# Nanobody mutations at the surface of a bacterial enoyl-ACP reductase

The nanobody covered a cleft in bacterial enoyl-[acyl-carrier-protein] reductase [NADH], where loops, helices and strands formed a partly hydrophobic recess with a polar, lysine-rich rim. All structures and effects described here were predicted by a model, and none was checked by experiment.

Target sequence: MSLNLSDKTYVIMGVANKHSIAWGIAQALDQAGATLIFTIMSDRFKKSLTKLTAELEHNKEPMIVNCDVSEDQDVENAFKEIKGKVDGIDGVVHAIAFANKEDIEGRYVDTSRDGFLHSLNISAYSLTKVANESKELMNEGGSIVTLTYLGGERAVPNYNLMGVSKSALESSVRYLAQDLGQDGIRVNAVSAGPIRTLSSKAVGDFSTILSEIEKRAPLKRNIDQIEVGNSVAFLLSDLASGVTGEVLHVDSGYHIVG

Starting nanobody: QVQLQESGGGLVQAGGSLRLSCAASGSKLEGFDNGWYRQAPGKLRELVAAINELDVIFYADSVKGRFTISRDNAKNTVYLQMNSLKAEDTAVYYCNALPSLFNFEVAYWGQGTQVTVSS

In silico complex, binder last:
């Protein structure tokens, strides 16, 4: 059962391909009737995103804006462009995170200074900058949702620097919720379990964690993109009007297993 | 783990052709976004061409019509066919792979291969 979001407009940041969690979120919001605006890191992704959005029911030719979140001016320009084309937005989905391979594989203690700063800039600070630049466009009851993972709460093998970045992100959600609550804006995170894809098999022991979840999670299965999308749609909607500063786990319950 | 190795660089006269290869091991490239970048001395690394998991292709304006990116999934290799080479194409060429993991992106890079275009 989908929510009715036909009078709502959301900015989706982080669709790289059809396996992106952000794509599952986009599908859920489109099914609910929302108007979508997409941001992409660079023109490299524009053709592929256009091919994907052509599959949507209500957002076949959406507004697409370039936004490299590692550059403050680029974020400022992106939201200025959006402000010039719409009267307001009802929320932002921040599904952006990055790390270099060498800072994910191996030992965390060997993390490079530059890799550390770059990952935190893209993965954590960008939420704060995006929140600051989007707040003036928000209609009353606006909602910001970001994505995190259990590796930000406890040490997970081969997550390393990304775990540190997600911890910082989760803390930022609480501080942003406090600040922006005064403006009627809610800020939450979804802690999504891993999703089986071809690319998820390539990184570290990721196939091992997928198997572990199938064995040990209360629901005995891995989640999919649309399940994350439905929870994000809830958090973006007016049904979640009392929810802010929250980290909602969508992971088959794996987070409660010792 | 994904490992990328470029080959096919070298010295070539202006107007000539080279074919670069990027062989992957440790995983299949079929589910990845792949790109070719180049870096000339004293310049920033720039995107030259990319092919995503849906086989959607991008070319930088400076190489459009002269370069062709392709992928052979059976050989687990990405290619860059470079025709009508110019002196300004001289650079170290890098391939990369961008797997989309569930909540972040990780960049995998090759070691690079030198292309030198002489007049």
């Amino acid at each position: 059962m989908s929510l009715n979001l036909s009078d709502k407009t959301y900015v989706i940041m982080g669709v790289a391909n059809k396996h992106s969690i952000a794509w599952g979120i986009a599908q859920a919001l489109d099914q609910a009737g929302a108007t979508l605006i997409f941001t992409i890191m660079s023109d490299r992704f524009k053709k592929s995103l256009t091919k994907l959005t052509a599959e949507l029911e209500h957002n076949k030719e959406p507004m697409i804006v370039n936004c490299d979140v590692s550059e403050d001016q680029d974020v400022e320009n992106a939201f200025k462009e959006i402000k010039g084309k719409v009267d307001g937005i009802d929320g932002v989905v921040h599904a952006i995170a990055f790390a270099n391979k060498e800072d994910i594989e191996g030992r965390y203690v060997d993390t490079s200074r530059d890799g550390f700063l770059h990952s935190l800039n893209i993965s954590a600070y960008s939420l704060t900058k995006v929140a600051n630049e989007s707040k003036e466009l928000m209609n009353e009851g606006g909602s910001i949702v970001t994505l995190t993972y259990l590796g930000g709460e406890r040490a997970v093998p081969n997550y390393n620097l990304m775990g540190v970045s997600k911890s910082a992100l989760e803390s930022s959600v609480r501080y942003l919720a406090q600040d922006l609550g005064q403006d009627g804006i809610r800020v939450n995170a979804v802690s999504a379990g891993p999703i089986r894809t071809l690319s998820s098999k390539a990184v570290g022991d990721f196939s091992t964690i997928l198997s572990e979840i199938e064995k040990r999670a209360p629901l005995k299965r891995n989640i999919d993109q649309i399940e994350v999308g439905n929870s994000v749609a809830f958090l973006l909607s007016d049904l979640a009007s009392g929810v802010t500063g929250e980290v909602l786990h969508v992971d088959s319950g794996y987070h409660i297993v010792g | 783990q994904v490992q990328l190795q470029e080959s096919g660089g070298g010295l070539v006269q202006a107007g000539g052709s080279l074919r670069l290869s990027c062989a992957a091991s440790g995983s299949k490239l079929e589910g990845f976004d792949n790109g070719w970048y180049r870096q000339a001395p004293g310049k920033l690394r720039e995107l030259v061409a990319a092919i995503n998991e849906l086989d959607v292709i991008f070319y930088a304006d400076s190489v459009k019509g002269r370069f062709t990116i392709s992928r052979d999934n059976a050989k687990n290799t990405v290619y860059l066919q470079m025709n009508s080479l110019k002196a300004e194409d001289t650079a170290v060429y890098y391939c990369n792979a961008l797997p989309s993991l569930f909540n972040f992106e990780v960049a995998y890079w090759g070691q690079g291969t030198q292309v030198t275009v002489s007049s």

Residues were numbered sequentially along each chain, without an antibody numbering scheme. Initially, the binder's CDR3 loop reached toward target Y149 and Y159 and paired its backbone with target A97 and A99. CDR1 lay beside target A202, while CDR2 and nearby framework residues covered the target helix carrying R44 and S48. Each candidate was made from the parent sequence, the best design at that point. Mutated positions always refer to the binder.

## 1. G to Y at position 31

Binder G31, in CDR1, only grazed target L198 and S199. Its mutation to Y was predicted to improve binding and was carried forward. The new ring rested against target L198, while binder F32 met target S199 and binder D33 formed a salt bridge with target R44. Covering a hydrophobic side chain that glycine could hardly reach probably helped.

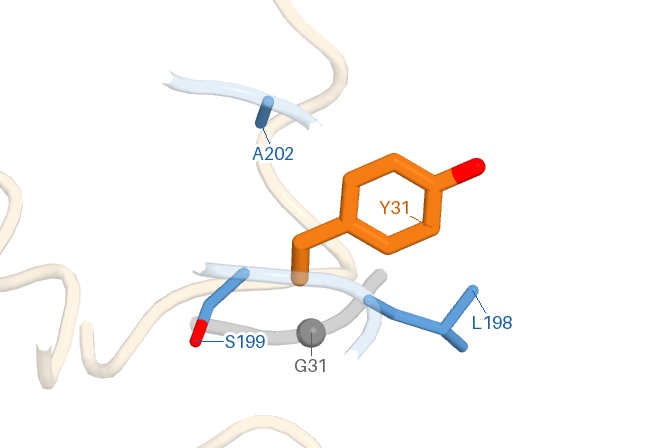
G to Y at position 31 beside target L198, S199 and A202, with the old side chain gray, the new one orange and target residues blue. Only one of the repeated predictions is pictured each time, with dashes for its possible hydrogen bonds; only those that persist from model to model count as bonds in the text.

## 2. N to D at position 52

In CDR2, binder N52 made marginal contact with target S48. With D in its place, predicted binding was essentially unchanged, and the parent sequence was kept. The carboxylate formed a hydrogen bond with target S48, a gain perhaps offset by the cost of drawing a charged group out of water.

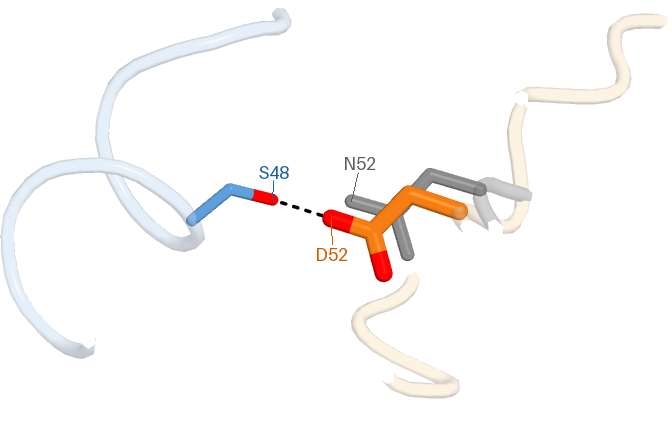
N to D at position 52, with target S48.

## 3. Y to W at position 31

Binder Y31 lay against target L198. The calculation showed no clear preference for W, so Y stayed. The indole covered the same leucine, suggesting that the smaller ring already supplied what this patch could use.

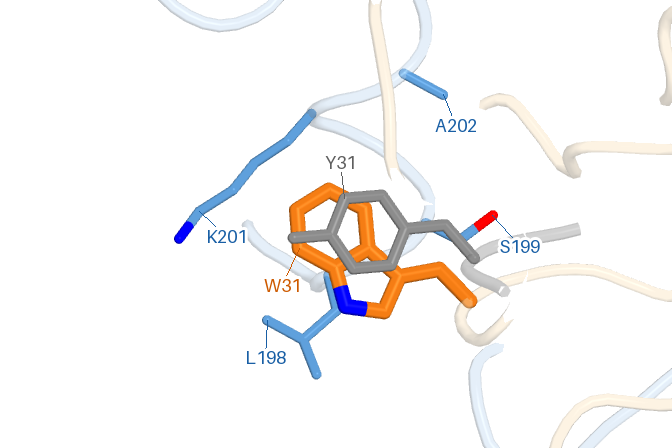
Y to W at position 31, with target L198, S199, K201 and A202.

## 4. N to D at position 52, F to L at position 102 and E to L at position 105

Binder N52 brushed target S48, and binder F102 sat among target I21, Y149, G193, P194 and F206. Binder E105 paired through its backbone with target A97 and A99. The candidate was predicted to bind more tightly and became the parent sequence.

Binder D52 hydrogen-bonded to target S48, and binder L105 preserved the backbone pairing. Binder L102 nestled among target Y149, Y159, P194 and F206, its backbone bonding to Y159, although binder N103 lost its own bond to that tyrosine. The salt bridge to target R44 also disappeared. Since D52 alone had been neutral, the benefit plausibly involved the leucines, through better pocket fit or removal of a charge, but neither was tested alone.

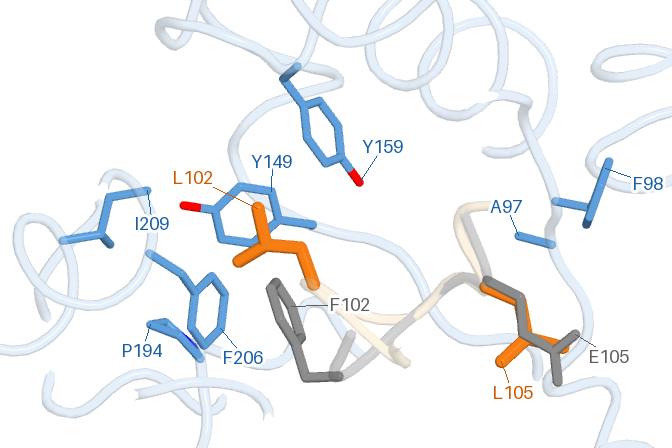
F to L at position 102 and E to L at position 105, with target A97, F98, Y149, Y159, P194 and F206.

## 5. P to I at position 99

Binder P99, in CDR3, had no consistent contact with the target. By the model, the candidate with I was more likely to bind, and the mutation was retained. The branched side chain reached target S199, and binder N103 gained contact with target L147 and a hydrogen bond to target K166, while binder F32 and L101 lost some contacts. Added packing or release of proline's backbone constraint may have seated the loop better.

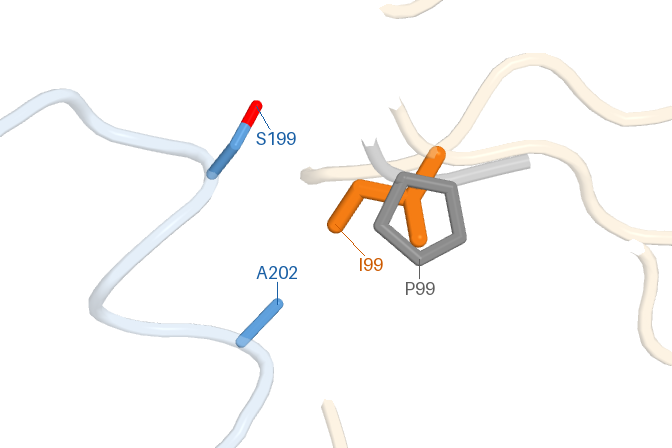
P to I at position 99, with target S199 and A202.

## 6. V to F at position 56, N to P at position 96 and N to S at position 103

Binder V56 touched target K47 and K51, and binder N96 skimmed target R44. Binder N103 lay against target I21 and L147, hydrogen-bonding to target K166 and the T148 backbone. The calculation disfavored this combination, and it was dropped.

Binder F56 added contact with target S48, whereas binder P96 made no lasting contact. Binder S103 kept the bond to target T148 but lost the hydrophobic contacts and bonded to target K166 through its backbone. An underfilled pocket or a proline-distorted CDR3 base could have been responsible.

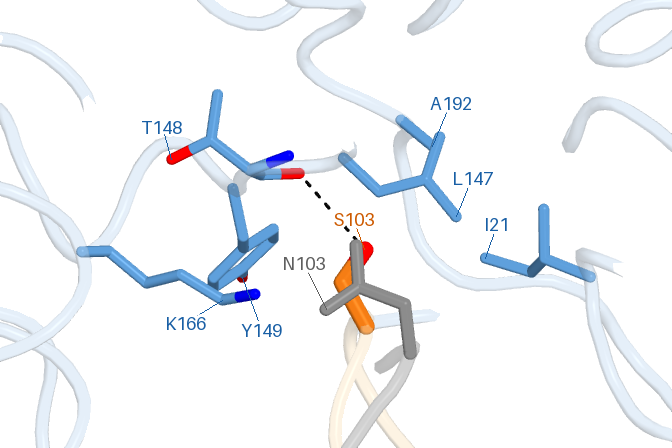
N to S at position 103, with target I21, L147, T148, Y149, K166 and A192.

## 7. S to P at position 100 and F to M at position 104

Binder S100 scarcely reached target S199, while binder F104 occupied a pocket of target A97, I104, Y159 and M162. Together the mutations were predicted to boost binding, and both entered the parent sequence.

Binder P100 settled against target N17, H19 and S20, and binder M104 kept the same pocket partners. Proline may have steadied the loop against a new surface, and flexible methionine may have fitted more easily than a ring. Their contributions were not separated.

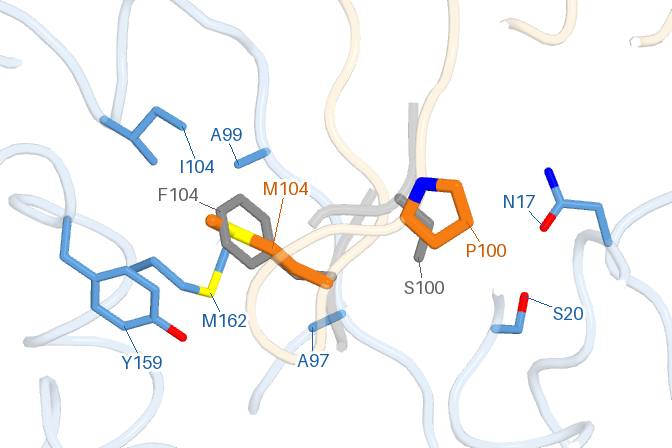
S to P at position 100 and F to M at position 104, with target N17, S20, A97, I104, Y159 and M162.

## 8. P to R at position 100 and A to S at position 107

Binder P100 contacted target N17, H19 and S20. Binder A107 touched target F98 and paired with the backbone of target A99 and K101. This candidate was predicted to bind more weakly and was set aside.

Binder S107 reproduced the alanine contacts. Binder R100 hydrogen-bonded to target S20 and the G14 backbone but no longer rested on target N17 or H19. The new bonds probably failed to repay the loss of proline's compact fit and rigidity.

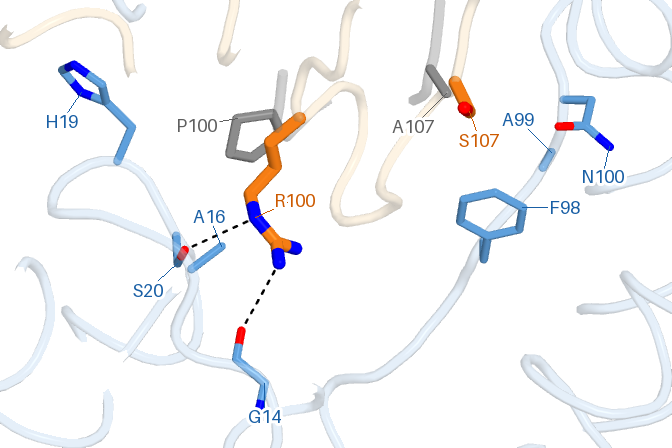
P to R at position 100 and A to S at position 107, with target G14, A16, H19, S20, F98 and A99.

## 9. S to I at position 27, L to S at position 98 and N to L at position 103

Binder S27 lightly touched target A202, and binder L98 leaned on target R44. Binder N103 hydrogen-bonded to the backbone of target T148 and A192 and, through its own backbone, to target K166. The mutations were predicted to impair binding severely, and none was kept.

Binder I27 remained peripheral, and binder S98 lost contact with target R44. Binder L103 touched target I21, L147, T148, Y149 and K166 without hydrogen-bonding. Burying polar backbone groups without partners was a likely cost, although the loss at position 98 may also have mattered.

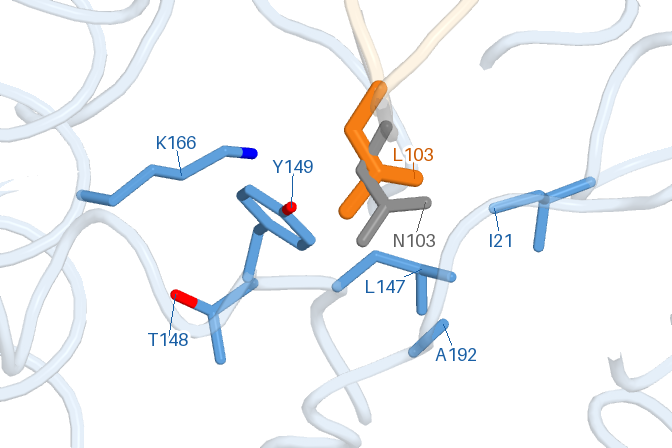
N to L at position 103, with target I21, L147, T148, Y149, K166 and A192.

## 10. L to D at position 54 and V to L at position 106

Binder L54 lacked a stable target partner, and binder V106 touched target I104. The pair was favored by the calculation and carried forward. Binder D54 formed a salt bridge with target K18, while binder L106 spanned target A99, K101 and I104. Binder D33 and E53 also gained hydrogen bonds to target N17 and H19, respectively. Charge pairing at the rim, leucine's longer reach, or both could explain the gain.

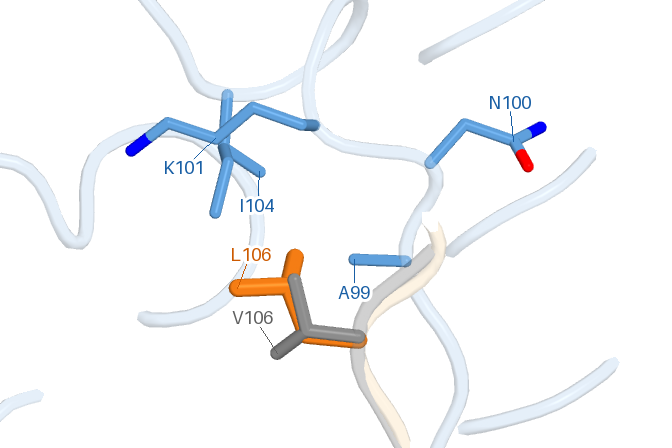
V to L at position 106, with target A99, N100, K101 and I104.

## 11. D to R at position 33 and D to T at position 52

Binder D33 hydrogen-bonded to target N17 and, through its backbone, to target R44. Binder D52 bonded to target S48. The model rated this candidate less likely to bind, so the parent sequence stood.

Binder R33 reached target F45 and S48 but brought its positive charge close to target R44, which lost contacts with binder N34, Y37 and A50. Binder T52 only grazed target S48. Repulsion between the arginines was a plausible cause, though the effect of threonine was not isolated.

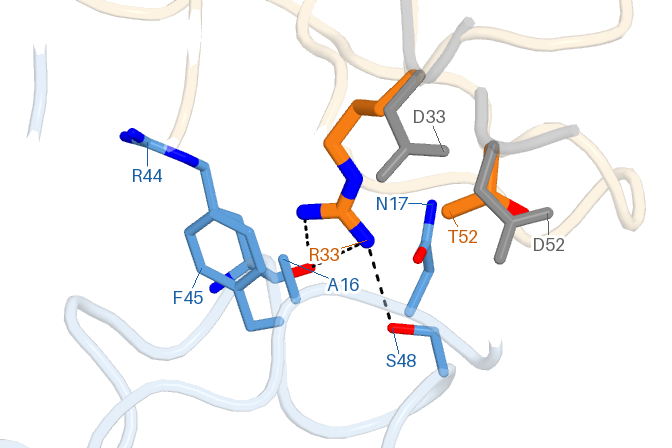
D to R at position 33 and D to T at position 52, with target A16, N17, R44, F45 and S48.

## 12. D to G at position 54, L to I at position 102 and Y to F at position 108

Binder D54 paired with target K18, binder L102 sat among target Y149, Y159, P194 and F206, and binder Y108 lay along target K101. Predicted binding hardly moved, and the mutations were not adopted.

Binder G54 gave up the salt bridge, binder I102 kept the pocket contacts, and binder F108 additionally touched target V203. Either the salt bridge contributed little or the other changes compensated for it.

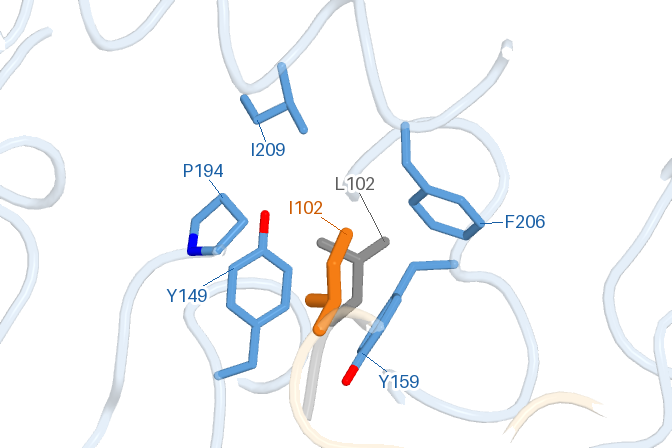
L to I at position 102, with target Y149, Y159, P194, F206 and I209.

## 13. M to W at position 104 and Y to Q at position 108

Binder M104 was enclosed by target A97, I104, Y159 and M162, and binder Y108 contacted target K101. These mutations were predicted to diminish binding sharply and were discarded.

Binder W104 added target A99 to its neighbors, and binder Q108 still touched target K101. Farther away, binder S27 and D33 lost their hydrogen bonds to the target. The local contacts did not explain so large a decline; the bulky indole may have displaced the binder, or the ring at position 108 may have been important.

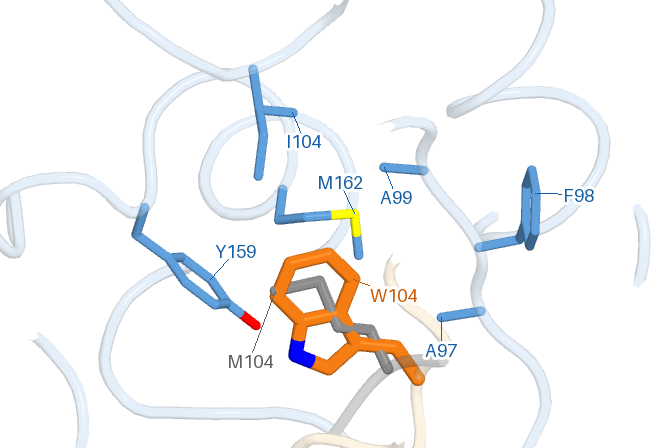
M to W at position 104, with target A97, F98, A99, I104, Y159 and M162.

## 14. A to S at position 107

Binder A107 rested on target F98 and bonded to the backbone of target A99 and K101. The mutation was neither favored nor disfavored by the calculation, and A was kept. Serine preserved these contacts, consistent with a position that worked mainly through its backbone. This pointed to R100 as the likelier liability in candidate 8, although the parent sequences differed.

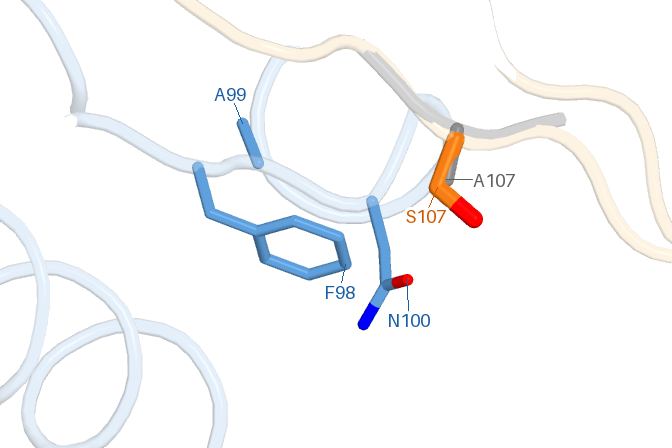
A to S at position 107, with target F98, A99 and N100.

## The resulting design and the target's preferences

Candidate 10 was the best overall, with a confidently modelled interface, and was predicted to bind far more tightly than the starting nanobody. It carried the new residues Y31, D52, D54, I99, P100, L102, M104, L105 and L106.

Final sequence: QVQLQESGGGLVQAGGSLRLSCAASGSKLEYFDNGWYRQAPGKLRELVAAIDEDDVIFYADSVKGRFTISRDNAKNTVYLQMNSLKAEDTAVYYCNALIPLLNMLLAYWGQGTQVTVSS

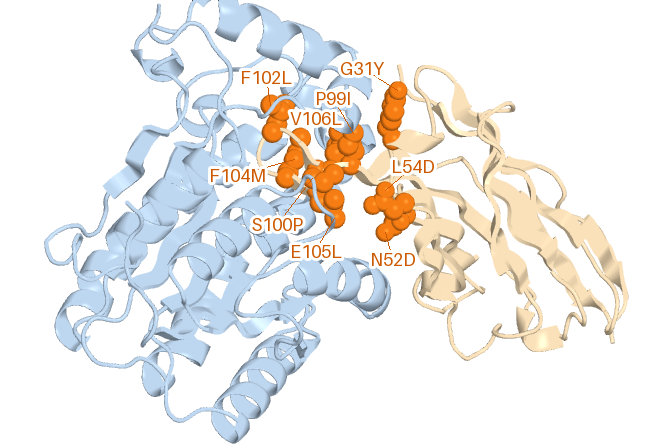
The whole final complex, with the target pale blue, the binder pale orange and side chains that differ from the start as orange spheres.

The predictions favored a largely hydrophobic CDR3 around one polar anchor, binder N103, which bonded to the backbone of target T148 and A192. Preferred designs had I at position 99, P at 100, an aliphatic residue at 102, M at 104 and L at 105 and 106, with positions 105 and 107 pairing with the target backbone. At the rim, they had an aromatic residue at position 31 and kept binder D33, Y37 and L98 around target R44. Acidic residues at positions 52 and 54 suited target S48 and K18, but neither showed a benefit of its own.

The calculation disfavored candidates that put R at position 33 or 100, replaced N103 with S or L, or combined W at 104 with Q at 108. Those containing P at 96 or S at 98 also fared poorly. Because each of these came with other mutations, the predictions argued most broadly against placing positive charge beside target R44, stripping the polar anchor and overfilling the cleft.